The target was a TfoX/Sxy family protein from Pleionea: MTKTSTMAPIESLRNLGPKSAQWLAAIDVYTYDDLQKLGPVTAYRLLQSAGYKVSLSLLYAMYGALEDLVWNQLPQTTKDDLIAALNDQPSPFA

The starting binder was a nanobody of 114 residues: DVQLQESGGGLVQAGGSLRLSCAASGSLSSFHLVGWWRQAPGKEREFVARITSSGKTYLADSVKGRFTISIDSAENTLALQMNRLKPEDTAVYYCFAASSPTYWGQGTQVTVSS

The two are predicted to dock like this:
């Protein structure tokens, strides 16, 4: 059995908690599997469209939740790759 | 590419109602969420309402109880029913359909006179 169940609720994932779970529920993301299928970059953009003021910290937190890594200890190359992927999806306000 | 076109805007007296519609060239059910933002003169864009693919709705506190959002799947249109309008609701209203990426309409003007 893997450490992180695909049905694990968002608030049980590393870096995420009740506030993150509330926001992600607003875009129909309730579990690890929901977040994994969507991907952290797309989730970030959907949260923006849904009216939330999201931060890069949340982007890193969602990535780390899927990879079981502490968000503020991600390698700089990983952060750079996430930002590049974010820039490849147009901002809803561009 | 999906194209979105708003209609139904106009001038209305305070206390009145308007119904905005947003027609989409692609199926609205294929998006993660669809909804409305608005922008009043000199202000930043403000979230108004959204509905998810599962049918769950959210409305901003400023419009809760007065506005209703819905999808007509037979007509493939998104609607915003706006009741008890106030001058503060005066803005350009934009529909959006979000997946990856988010698509926006060109906007429709709503003007509420006192």
């Amino acid at each position: 059995m893997t450490k992180t169940s695909t049905m694990a609720p968002i608030e049980s994932l590393r870096n995420l908690g009740p506030k993150s779970a509330q926001w992600l529920a607003a875009i129909d993301v309730y579990t690890y599997d929901d977040l994994q299928k969507l991907g952290p970059v797309t989730a970030y953009r959907l949260l923006q469209s849904a009216g939330y003021k999201v931060s890069l910290s949340l982007l890193y937190a969602m990535y780390g939740a899927l990879e079981d890594l502490v968000w503020n200890q991600l390698p700089q190359t990983t952060k750079d790759d996430l930002i590049a992927a974010l820039n490849d999806q147009p901002s809803p306000f561009a | 590419d999906v194209q979105l076109q708003e209609s139904g805007g106009g001038l209305v007296q305070a206390g009145g109602s308007l119904r905005l519609s947003c027609a989409a060239s692609g199926s609205l059910s294929s998006f993660h969420l669809v909804g409305w933002w608005r922008q009043a003169p000199g202000k930043e864009r403000e979230f108004v309402a959204r509905i998810t693919s599962s049918g769950k709705t959210y409305l901003a506190d400023s419009v809760k109880g007065r506005f209703t959002i819905s999808i007509d799947s037979a007509e493939n249109t998104l609607a915003l029913q706006m009741n008890r309008l106030k001058p503060e609701d005066t803005a350009v209203y934009y529909c959006f359909a979000a997946s990856s990426p988010t698509y926006w309409g060109q906007g429709t003007q709503v003007t509420v006179s006192s």

The site comprised a helical, largely nonpolar patch of the target (Ala26, Ile27, Leu38, Leu46, Ser49, Ala50), a loop bearing Asp28, and the tail from Gln89 to Phe93. The binder's CDR1 lay on the patch, CDR2 met target Asp28, and CDR3 joined framework aromatics around target Ser49 and the tail.

Numbering is sequential along each chain and follows no antibody scheme; below, residues belong to the binder unless marked as the target's. All structures and effects on binding were computed, and none was tested experimentally.

## Round 1: Phe96Asn/Ser99Ile/Pro101Lys

If tested, Phe96Asn/Ser99Ile/Pro101Lys would be expected to fall far behind the starting design, which remained the current lead. Phe96 had rested against target Ser49, whereas Ser99 only grazed target Leu46 and Pro101 had no stable partner. The variant could not be placed reliably. Loss of the aromatic ring was a plausible cause, though not an isolated one.

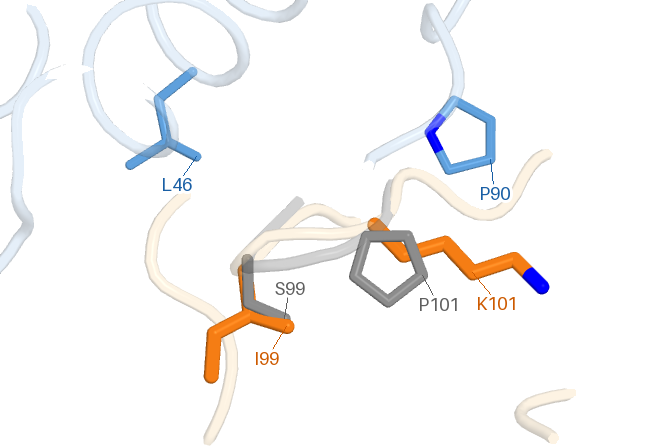
Ser99Ile and Pro101Lys, with old side chains in gray, new ones in orange, and target Leu46 and Pro90 in blue. Throughout, dashed lines are the polar contacts of just the one model drawn; the text counts only contacts that most of the models share.

## Round 2: Phe31Tyr/Ser54Leu

Per the model, Phe31Tyr/Ser54Leu probably enhanced recognition, and both edits were carried forward. Ser54 had hydrogen-bonded to target Asp28 through both backbone and side chain. Leucine kept the backbone bond and lay against the aspartate, suggesting that packing could replace the hydroxyl's bond. Neither ring at position 31 touched the target consistently.

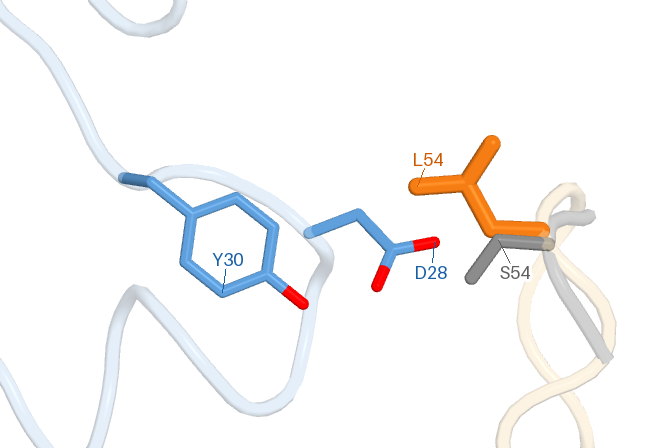
Ser54Leu with target Asp28 and Tyr30.

## Round 3: Leu54Thr/Tyr58Arg

Next to the current lead, Leu54Thr/Tyr58Arg was predicted to bind worse. Thr54 touched and hydrogen-bonded to target Asp28 but lacked the backbone bond. Arg58 made only glancing contacts where tyrosine had made no steady ones in this lead, and Arg50 lost its bonds to target Ala50 and Tyr52. Either loss might have mattered.

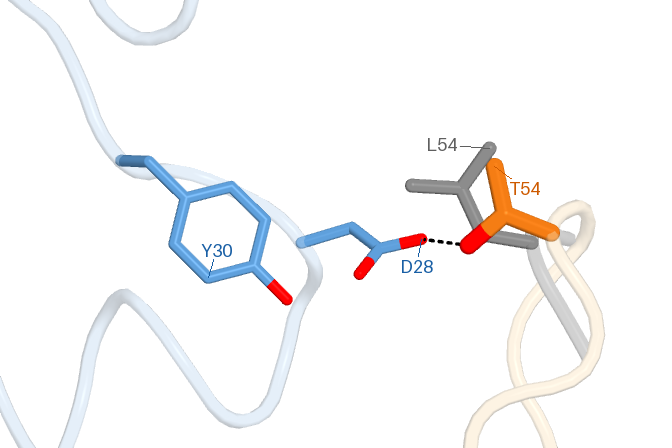
Leu54Thr with target Asp28 and Tyr30.

## Round 4: Leu54Ile/Ser99Glu

In a test, Leu54Ile/Ser99Glu would be expected to trail the current lead. Isoleucine preserved both the backbone bond and the packing at target Asp28, and Glu99 brushed target Thr42 and Leu46 just as serine had. The contacts did not explain the decline.

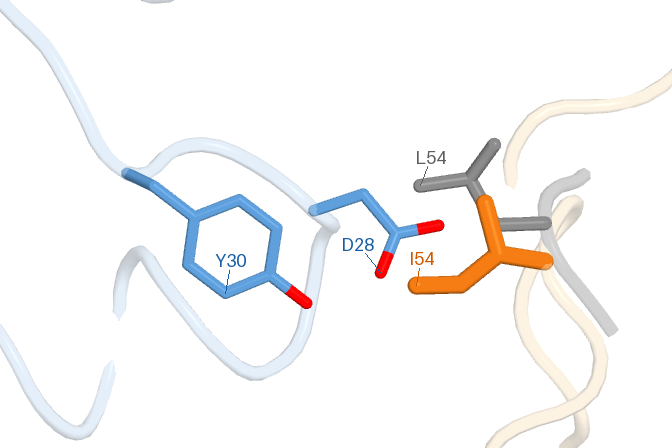
Leu54Ile with target Asp28 and Tyr30.

## Round 5: Ala98Val/Thr102Asn

The model indicated that Ala98Val/Thr102Asn probably impaired recognition severely. Thr102 had linked two parts of the site, hydrogen-bonding to target Ser49 and leaning on target Pro92, while Ala98 skimmed target Leu46 and Ser49. No dependable complex emerged, perhaps because valine needed more room or asparagine could not reproduce threonine's geometry.

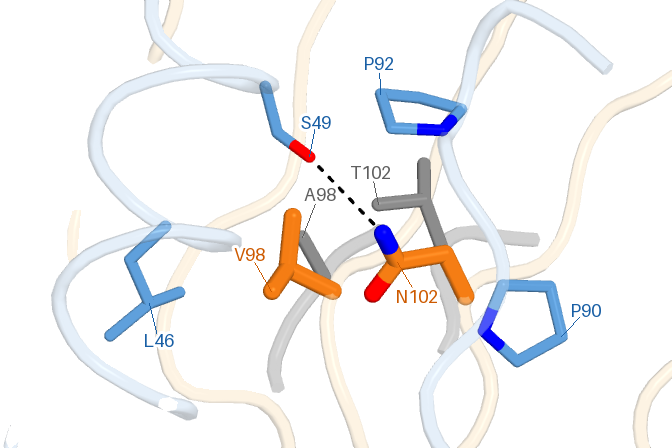
Thr102Asn and Ala98Val with target Leu46, Ser49, Pro90 and Pro92.

## Round 6: Arg50Ile/Thr52Asp/Ser53Tyr

Compared with the current lead, Arg50Ile/Thr52Asp/Ser53Tyr was predicted to bind far worse. Arg50 had bonded to target Ala50 and Tyr52, and Thr52 to target Asp28, which Ser53 scarcely reached. The variant's placement was uncertain. Repulsion between Asp52 and target Asp28 offered one explanation, although the other edits could have contributed.

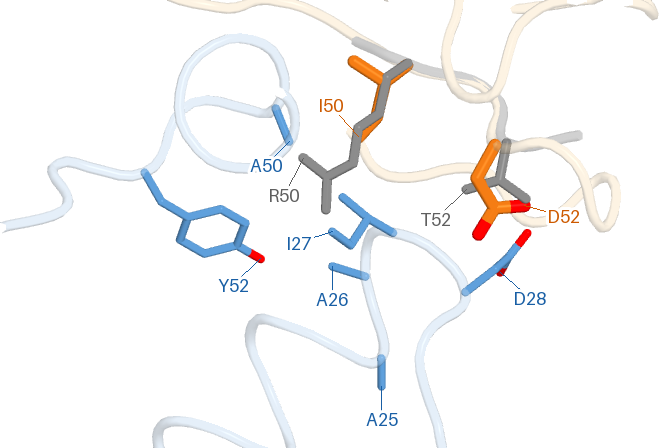
Arg50Ile and Thr52Asp, laid onto the earlier pose, with target Ala26, Asp28, Ala50 and Tyr52.

## Round 7: Arg50Met/Pro101Tyr

If tested, Arg50Met/Pro101Tyr would be expected to come out ahead, and it became the current lead. Methionine gave up arginine's hydrogen bonds and settled against target Ala26 and Ala50, whose methyl groups suit a flexible nonpolar chain. Tyr101 lay against target Gln89, whereas proline had met target Pro90. Elsewhere, His32 gained a bond to the backbone of target Ile27, and Leu33 lost some packing. The two edits' shares of the gain were not separated.

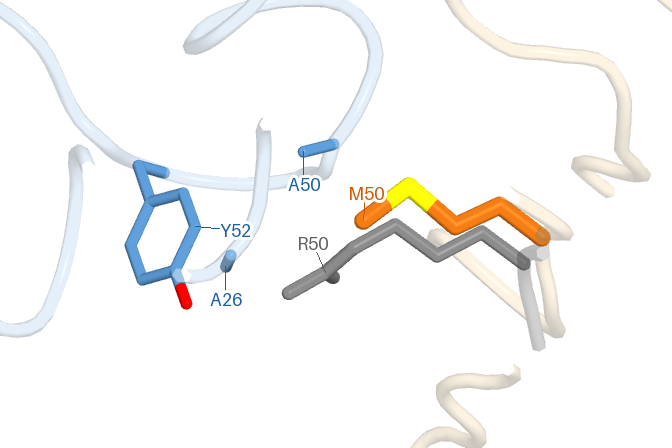
Arg50Met with target Ala26, Ala50 and Tyr52.

## Round 8: Thr52Arg/Phe96Ala

Per the model, Thr52Arg/Phe96Ala probably weakened recognition greatly. The edits removed a threonine bonded to target Asp28 and the ring covering target Ser49, and no credible binding arrangement remained. Arginine might have paired with the aspartate in principle, but either its length or the missing ring could have outweighed that attraction.

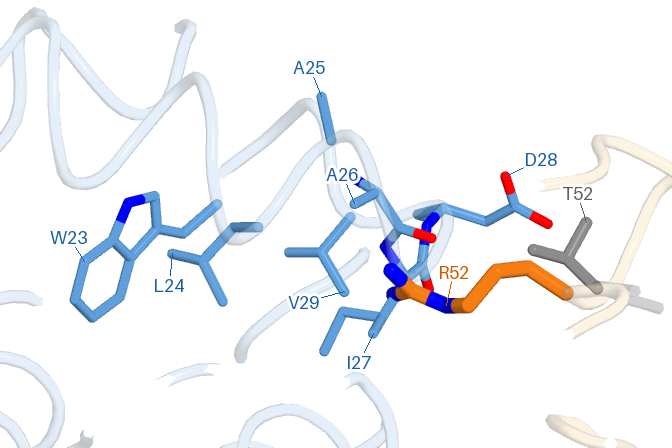
Thr52Arg, laid onto the earlier pose, with target Trp23 through Val29.

## Round 9: Tyr101Thr/Thr102Leu

Beside the current lead, Tyr101Thr/Thr102Leu had far poorer predicted binding. Leu102 met target Thr42 and Arg45 in place of threonine's bonds to target Ser49 and Gln89, and Thr101 only brushed the glutamine that tyrosine had covered. Trp37 also lost its bond to the backbone of target Ser49, suggesting that the center of the interface had loosened.

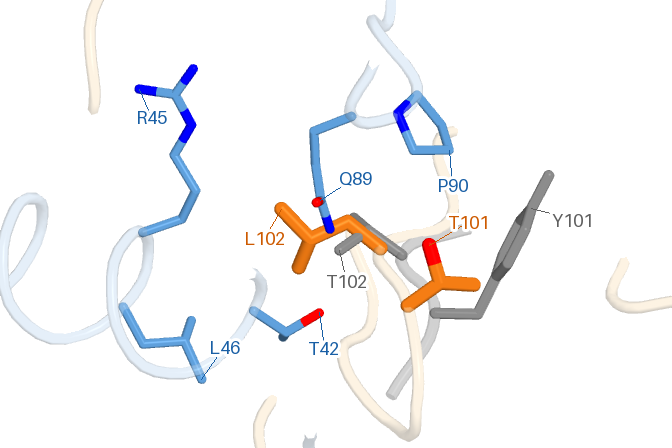
Thr102Leu and Tyr101Thr, with the old binder laid onto the new pose, beside target Thr42, Arg45 and Gln89.

## Round 10: His32Gln/Ser100Asn

Put to a test, His32Gln/Ser100Asn would be expected to finish far behind the current lead. His32 had bonded to the backbone of target Ile27 and nestled among target Ile27, Leu38 and Leu46; glutamine retained only target Leu38. Asn100 lost the backbone bond to target Gln89, and the binder sat differently. A flexible amide may have been a poor substitute for the compact ring.

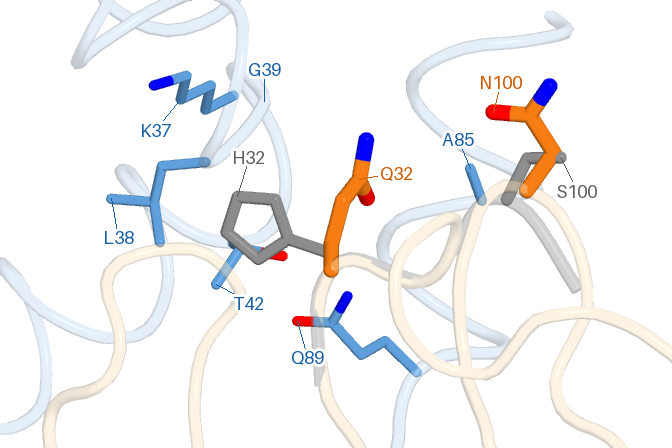
His32Gln and Ser100Asn, with the old binder laid onto the new pose, beside target Leu38, Ala85 and Gln89.

## Round 11: His32Tyr/Met50Phe/Ser100Leu

According to the model, His32Tyr/Met50Phe/Ser100Leu probably damaged recognition badly. The binder shifted: Tyr32 met target Leu38 and Gly39, Phe50 left the two target alanines for target Pro92, and Leu100 touched target Ala85 with no bond to target Gln89. The three bulkier side chains apparently could not all fit the earlier arrangement.

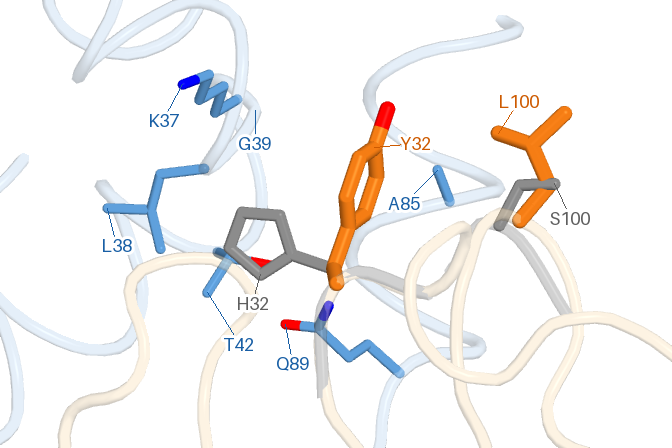
His32Tyr and Ser100Leu, with the old binder laid onto the new pose, beside target Leu38, Gly39 and Ala85.

## Round 12: Tyr58Leu/Ala98Asn/Tyr101Ala

Relative to the current lead, Tyr58Leu/Ala98Asn/Tyr101Ala was computed to bind far worse. Position 58 moved from target Ala26 to target Leu46, and Ala101 lost tyrosine's contact with target Gln89. Asn98, unlike the marginal alanine, bonded to that glutamine. This seemed poor compensation, since Leu54, Lys56 and Ser100 all lost hydrogen bonds.

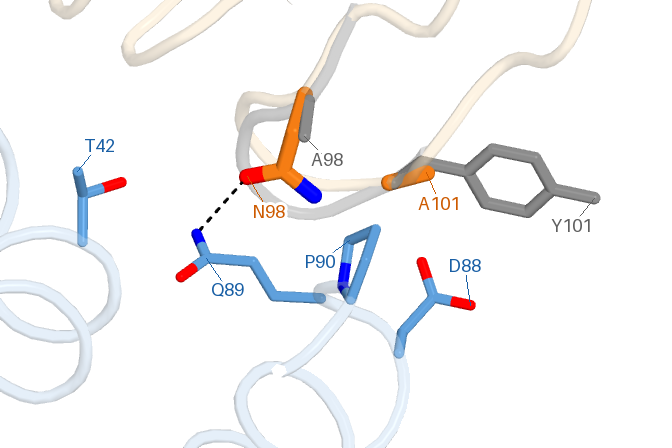
Ala98Asn and Tyr101Ala, with the old binder laid onto the new pose, beside target Asp88, Gln89 and Pro90.

## Round 13: Phe96Ala/Thr102Asn

If tested, Phe96Ala/Thr102Asn would be expected to lag far behind the current lead. Both original residues had engaged target Ser49. In the altered pose, Ala96 had no lasting partner and Asn102 turned to target Asp88 and Gln89. The result was consistent with target Ser49 serving as an anchor that tail contacts could not replace.

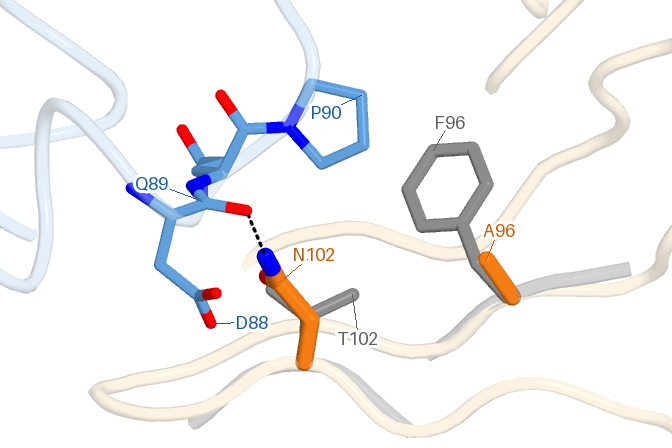
Thr102Asn and Phe96Ala, with the old binder laid onto the new pose, beside target Asp88, Gln89 and Pro90.

## Round 14: Leu33Gln/Ser99Arg/Thr102Ser

Per the model, Leu33Gln/Ser99Arg/Thr102Ser probably impaired recognition. Leu33 had covered target Ile27 and Leu46, but in the repositioned binder Gln33 bonded to target Gln89, which Arg99 grazed. Ser102 kept a hydroxyl yet left target Ser49 for target Asp88. Losing nonpolar surface at position 33 or 102 may have encouraged the move.

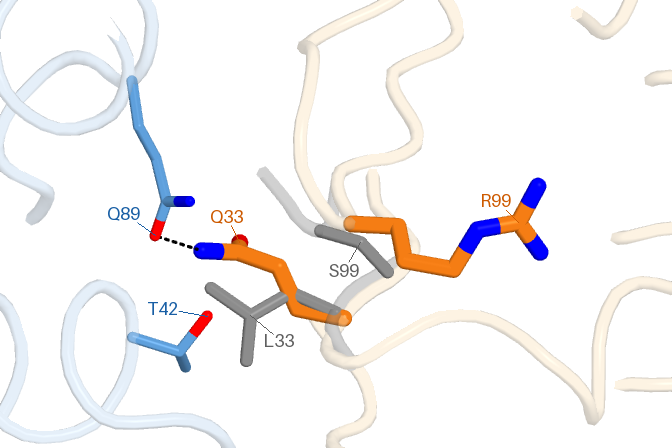
Leu33Gln and Ser99Arg, with the old binder laid onto the new pose, beside target Thr42 and Gln89.

## Round 15: Tyr58Arg/Tyr101Phe

Next to the current lead, Tyr58Arg/Tyr101Phe was predicted to bind about equally well, and it was not adopted. Arg58 exchanged packing against target Ala26 for bonds to target Tyr52 and the backbone of target Ala50. The ring at 101 moved from target Gln89 to target Pro90. Gains appeared to offset losses, which included Leu54's backbone bond to target Asp28.

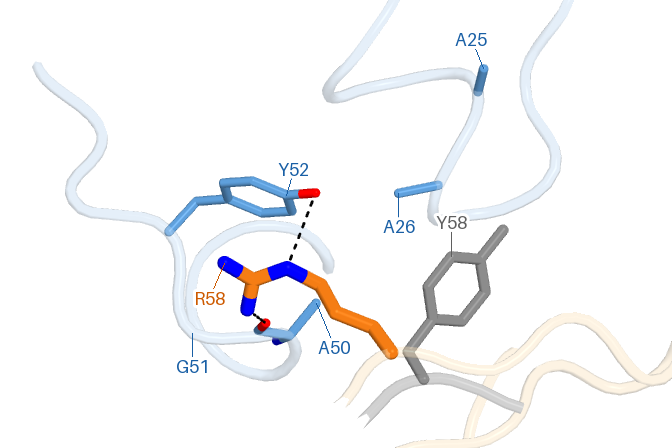
Tyr58Arg with target Ala26, Ala50 and Tyr52.

## Round 16: Ser30Asp/Ser53Lys/Ser100Arg

In a test, Ser30Asp/Ser53Lys/Ser100Arg would be expected to surpass the current lead, and all three edits were kept. Arg100 retained the backbone bond to target Gln89 and added packing against it, as a long side chain can. Lys53 formed a backbone bond to target Asp28, which serine had hardly touched, while position 30 remained without a steady contact. Tyr101, Thr102 and Trp104 gained contacts with the target's tail, although His32 let go of target Ile27. A closer fit to the tail may have explained the gain, but no single edit could be credited.

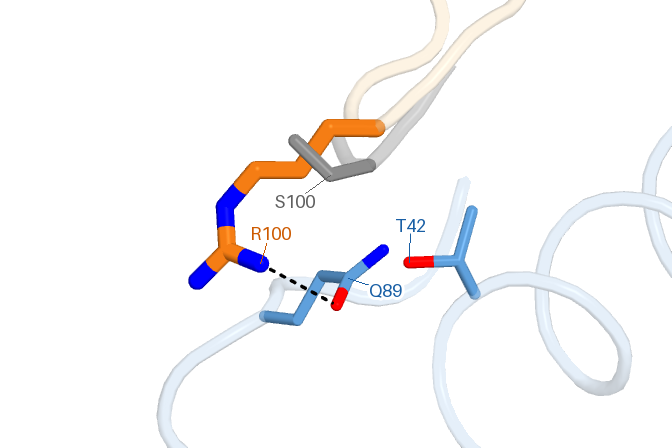
Ser100Arg with target Thr42 and Gln89.

## Round 17: Met50Arg/Leu54Ser

The model suggested that Met50Arg/Leu54Ser, which restored two starting residues, probably reduced recognition. Arg50 regained hydrogen bonds to target Ala50 and Tyr52, and Ser54 its side-chain bond to target Asp28, at the expense of packing against target Ala26 and Asp28. As in rounds 2 and 7, nonpolar contact seemed preferable here, possibly because polar groups must shed water before they bond.

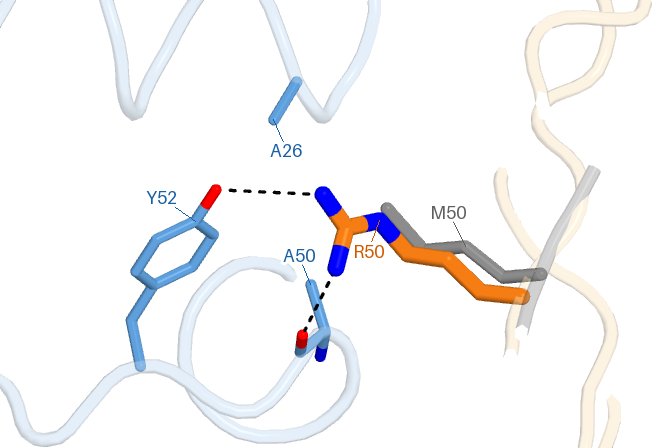
Met50Arg with target Ala26, Ala50 and Tyr52.

## Round 18: Leu54Pro/Thr102Ala

Against the current lead, Leu54Pro/Thr102Ala was predicted to bind far worse. No trustworthy pose was found, but chemistry suggested two causes. Proline has no amide hydrogen to sustain Leu54's backbone bond to target Asp28, and alanine has no hydroxyl to sustain Thr102's bond to target Ser49.

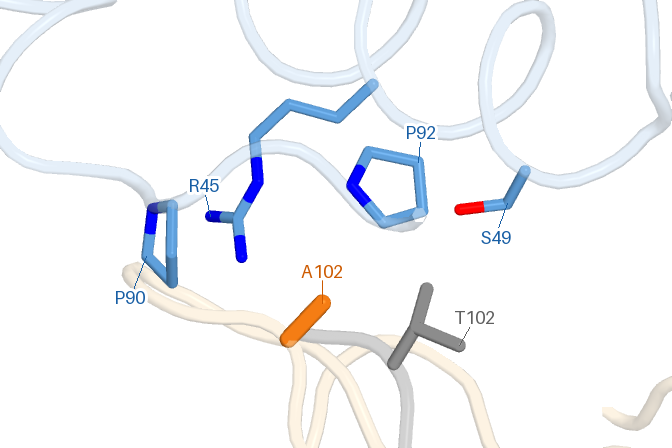
Thr102Ala with target Arg45, Ser49, Pro90 and Pro92.

## Round 19: Thr52Phe/Arg100Leu

If tested, Thr52Phe/Arg100Leu would be expected to fall far short of the current lead. Thr52 had held target Asp28 and Arg100 had held target Gln89, and the variant found no well-defined seat. A bulky ring unable to replace threonine's hydrogen bond was a likely liability, though its effect was not separated from leucine's.

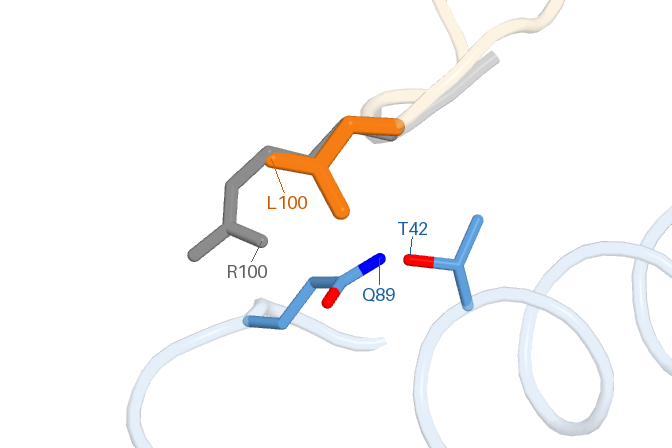
Arg100Leu, laid onto the earlier pose, with target Thr42 and Gln89.

## The final design and the target's preferences

The best design came from round 16 and was predicted to bind far better than the start. It carried Ser30Asp/Phe31Tyr/Arg50Met/Ser53Lys/Ser54Leu/Ser100Arg/Pro101Tyr.

Its sequence was: DVQLQESGGGLVQAGGSLRLSCAASGSLSDYHLVGWWRQAPGKEREFVAMITKLGKTYLADSVKGRFTISIDSAENTLALQMNRLKPEDTAVYYCFAASRYTYWGQGTQVTVSS

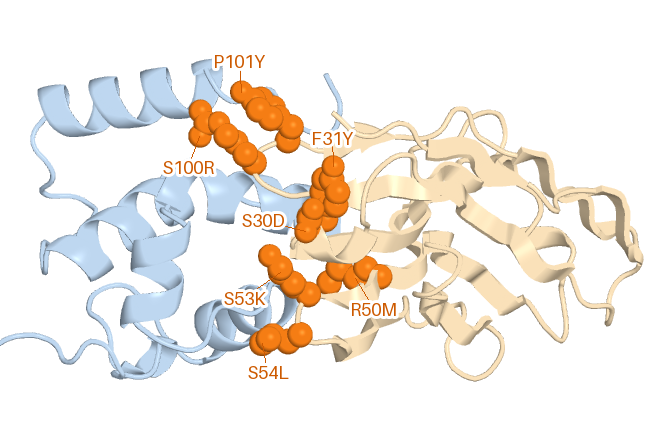
The final complex, with the target in pale blue, the binder in pale orange, and side chains that differ from the start as orange spheres.

Because edits always came in groups, preferences at single positions remained inferences. The predictions favored preserving the core around target Ser49: an aromatic Phe96 and a Thr102 that could both bond and pack, supported by the unedited Trp37, Phe47 and Trp104. On the nonpolar patch they favored a compact ring at His32 and hydrophobic chains at Leu33 and Met50. At target Asp28 they favored the small hydroxyl-bearing Thr52, backbone bonds from positions 53 and 54, and leucine packing at 54. Along the tail they favored a long Arg100 and an aromatic ring at 101.

The predictions argued against replacing Thr52, Phe96 or Thr102, enlarging Ala98, putting proline at 54, or adding bulk at several contact positions at once. They also gave no reason to trade existing nonpolar packing for extra side-chain hydrogen bonds.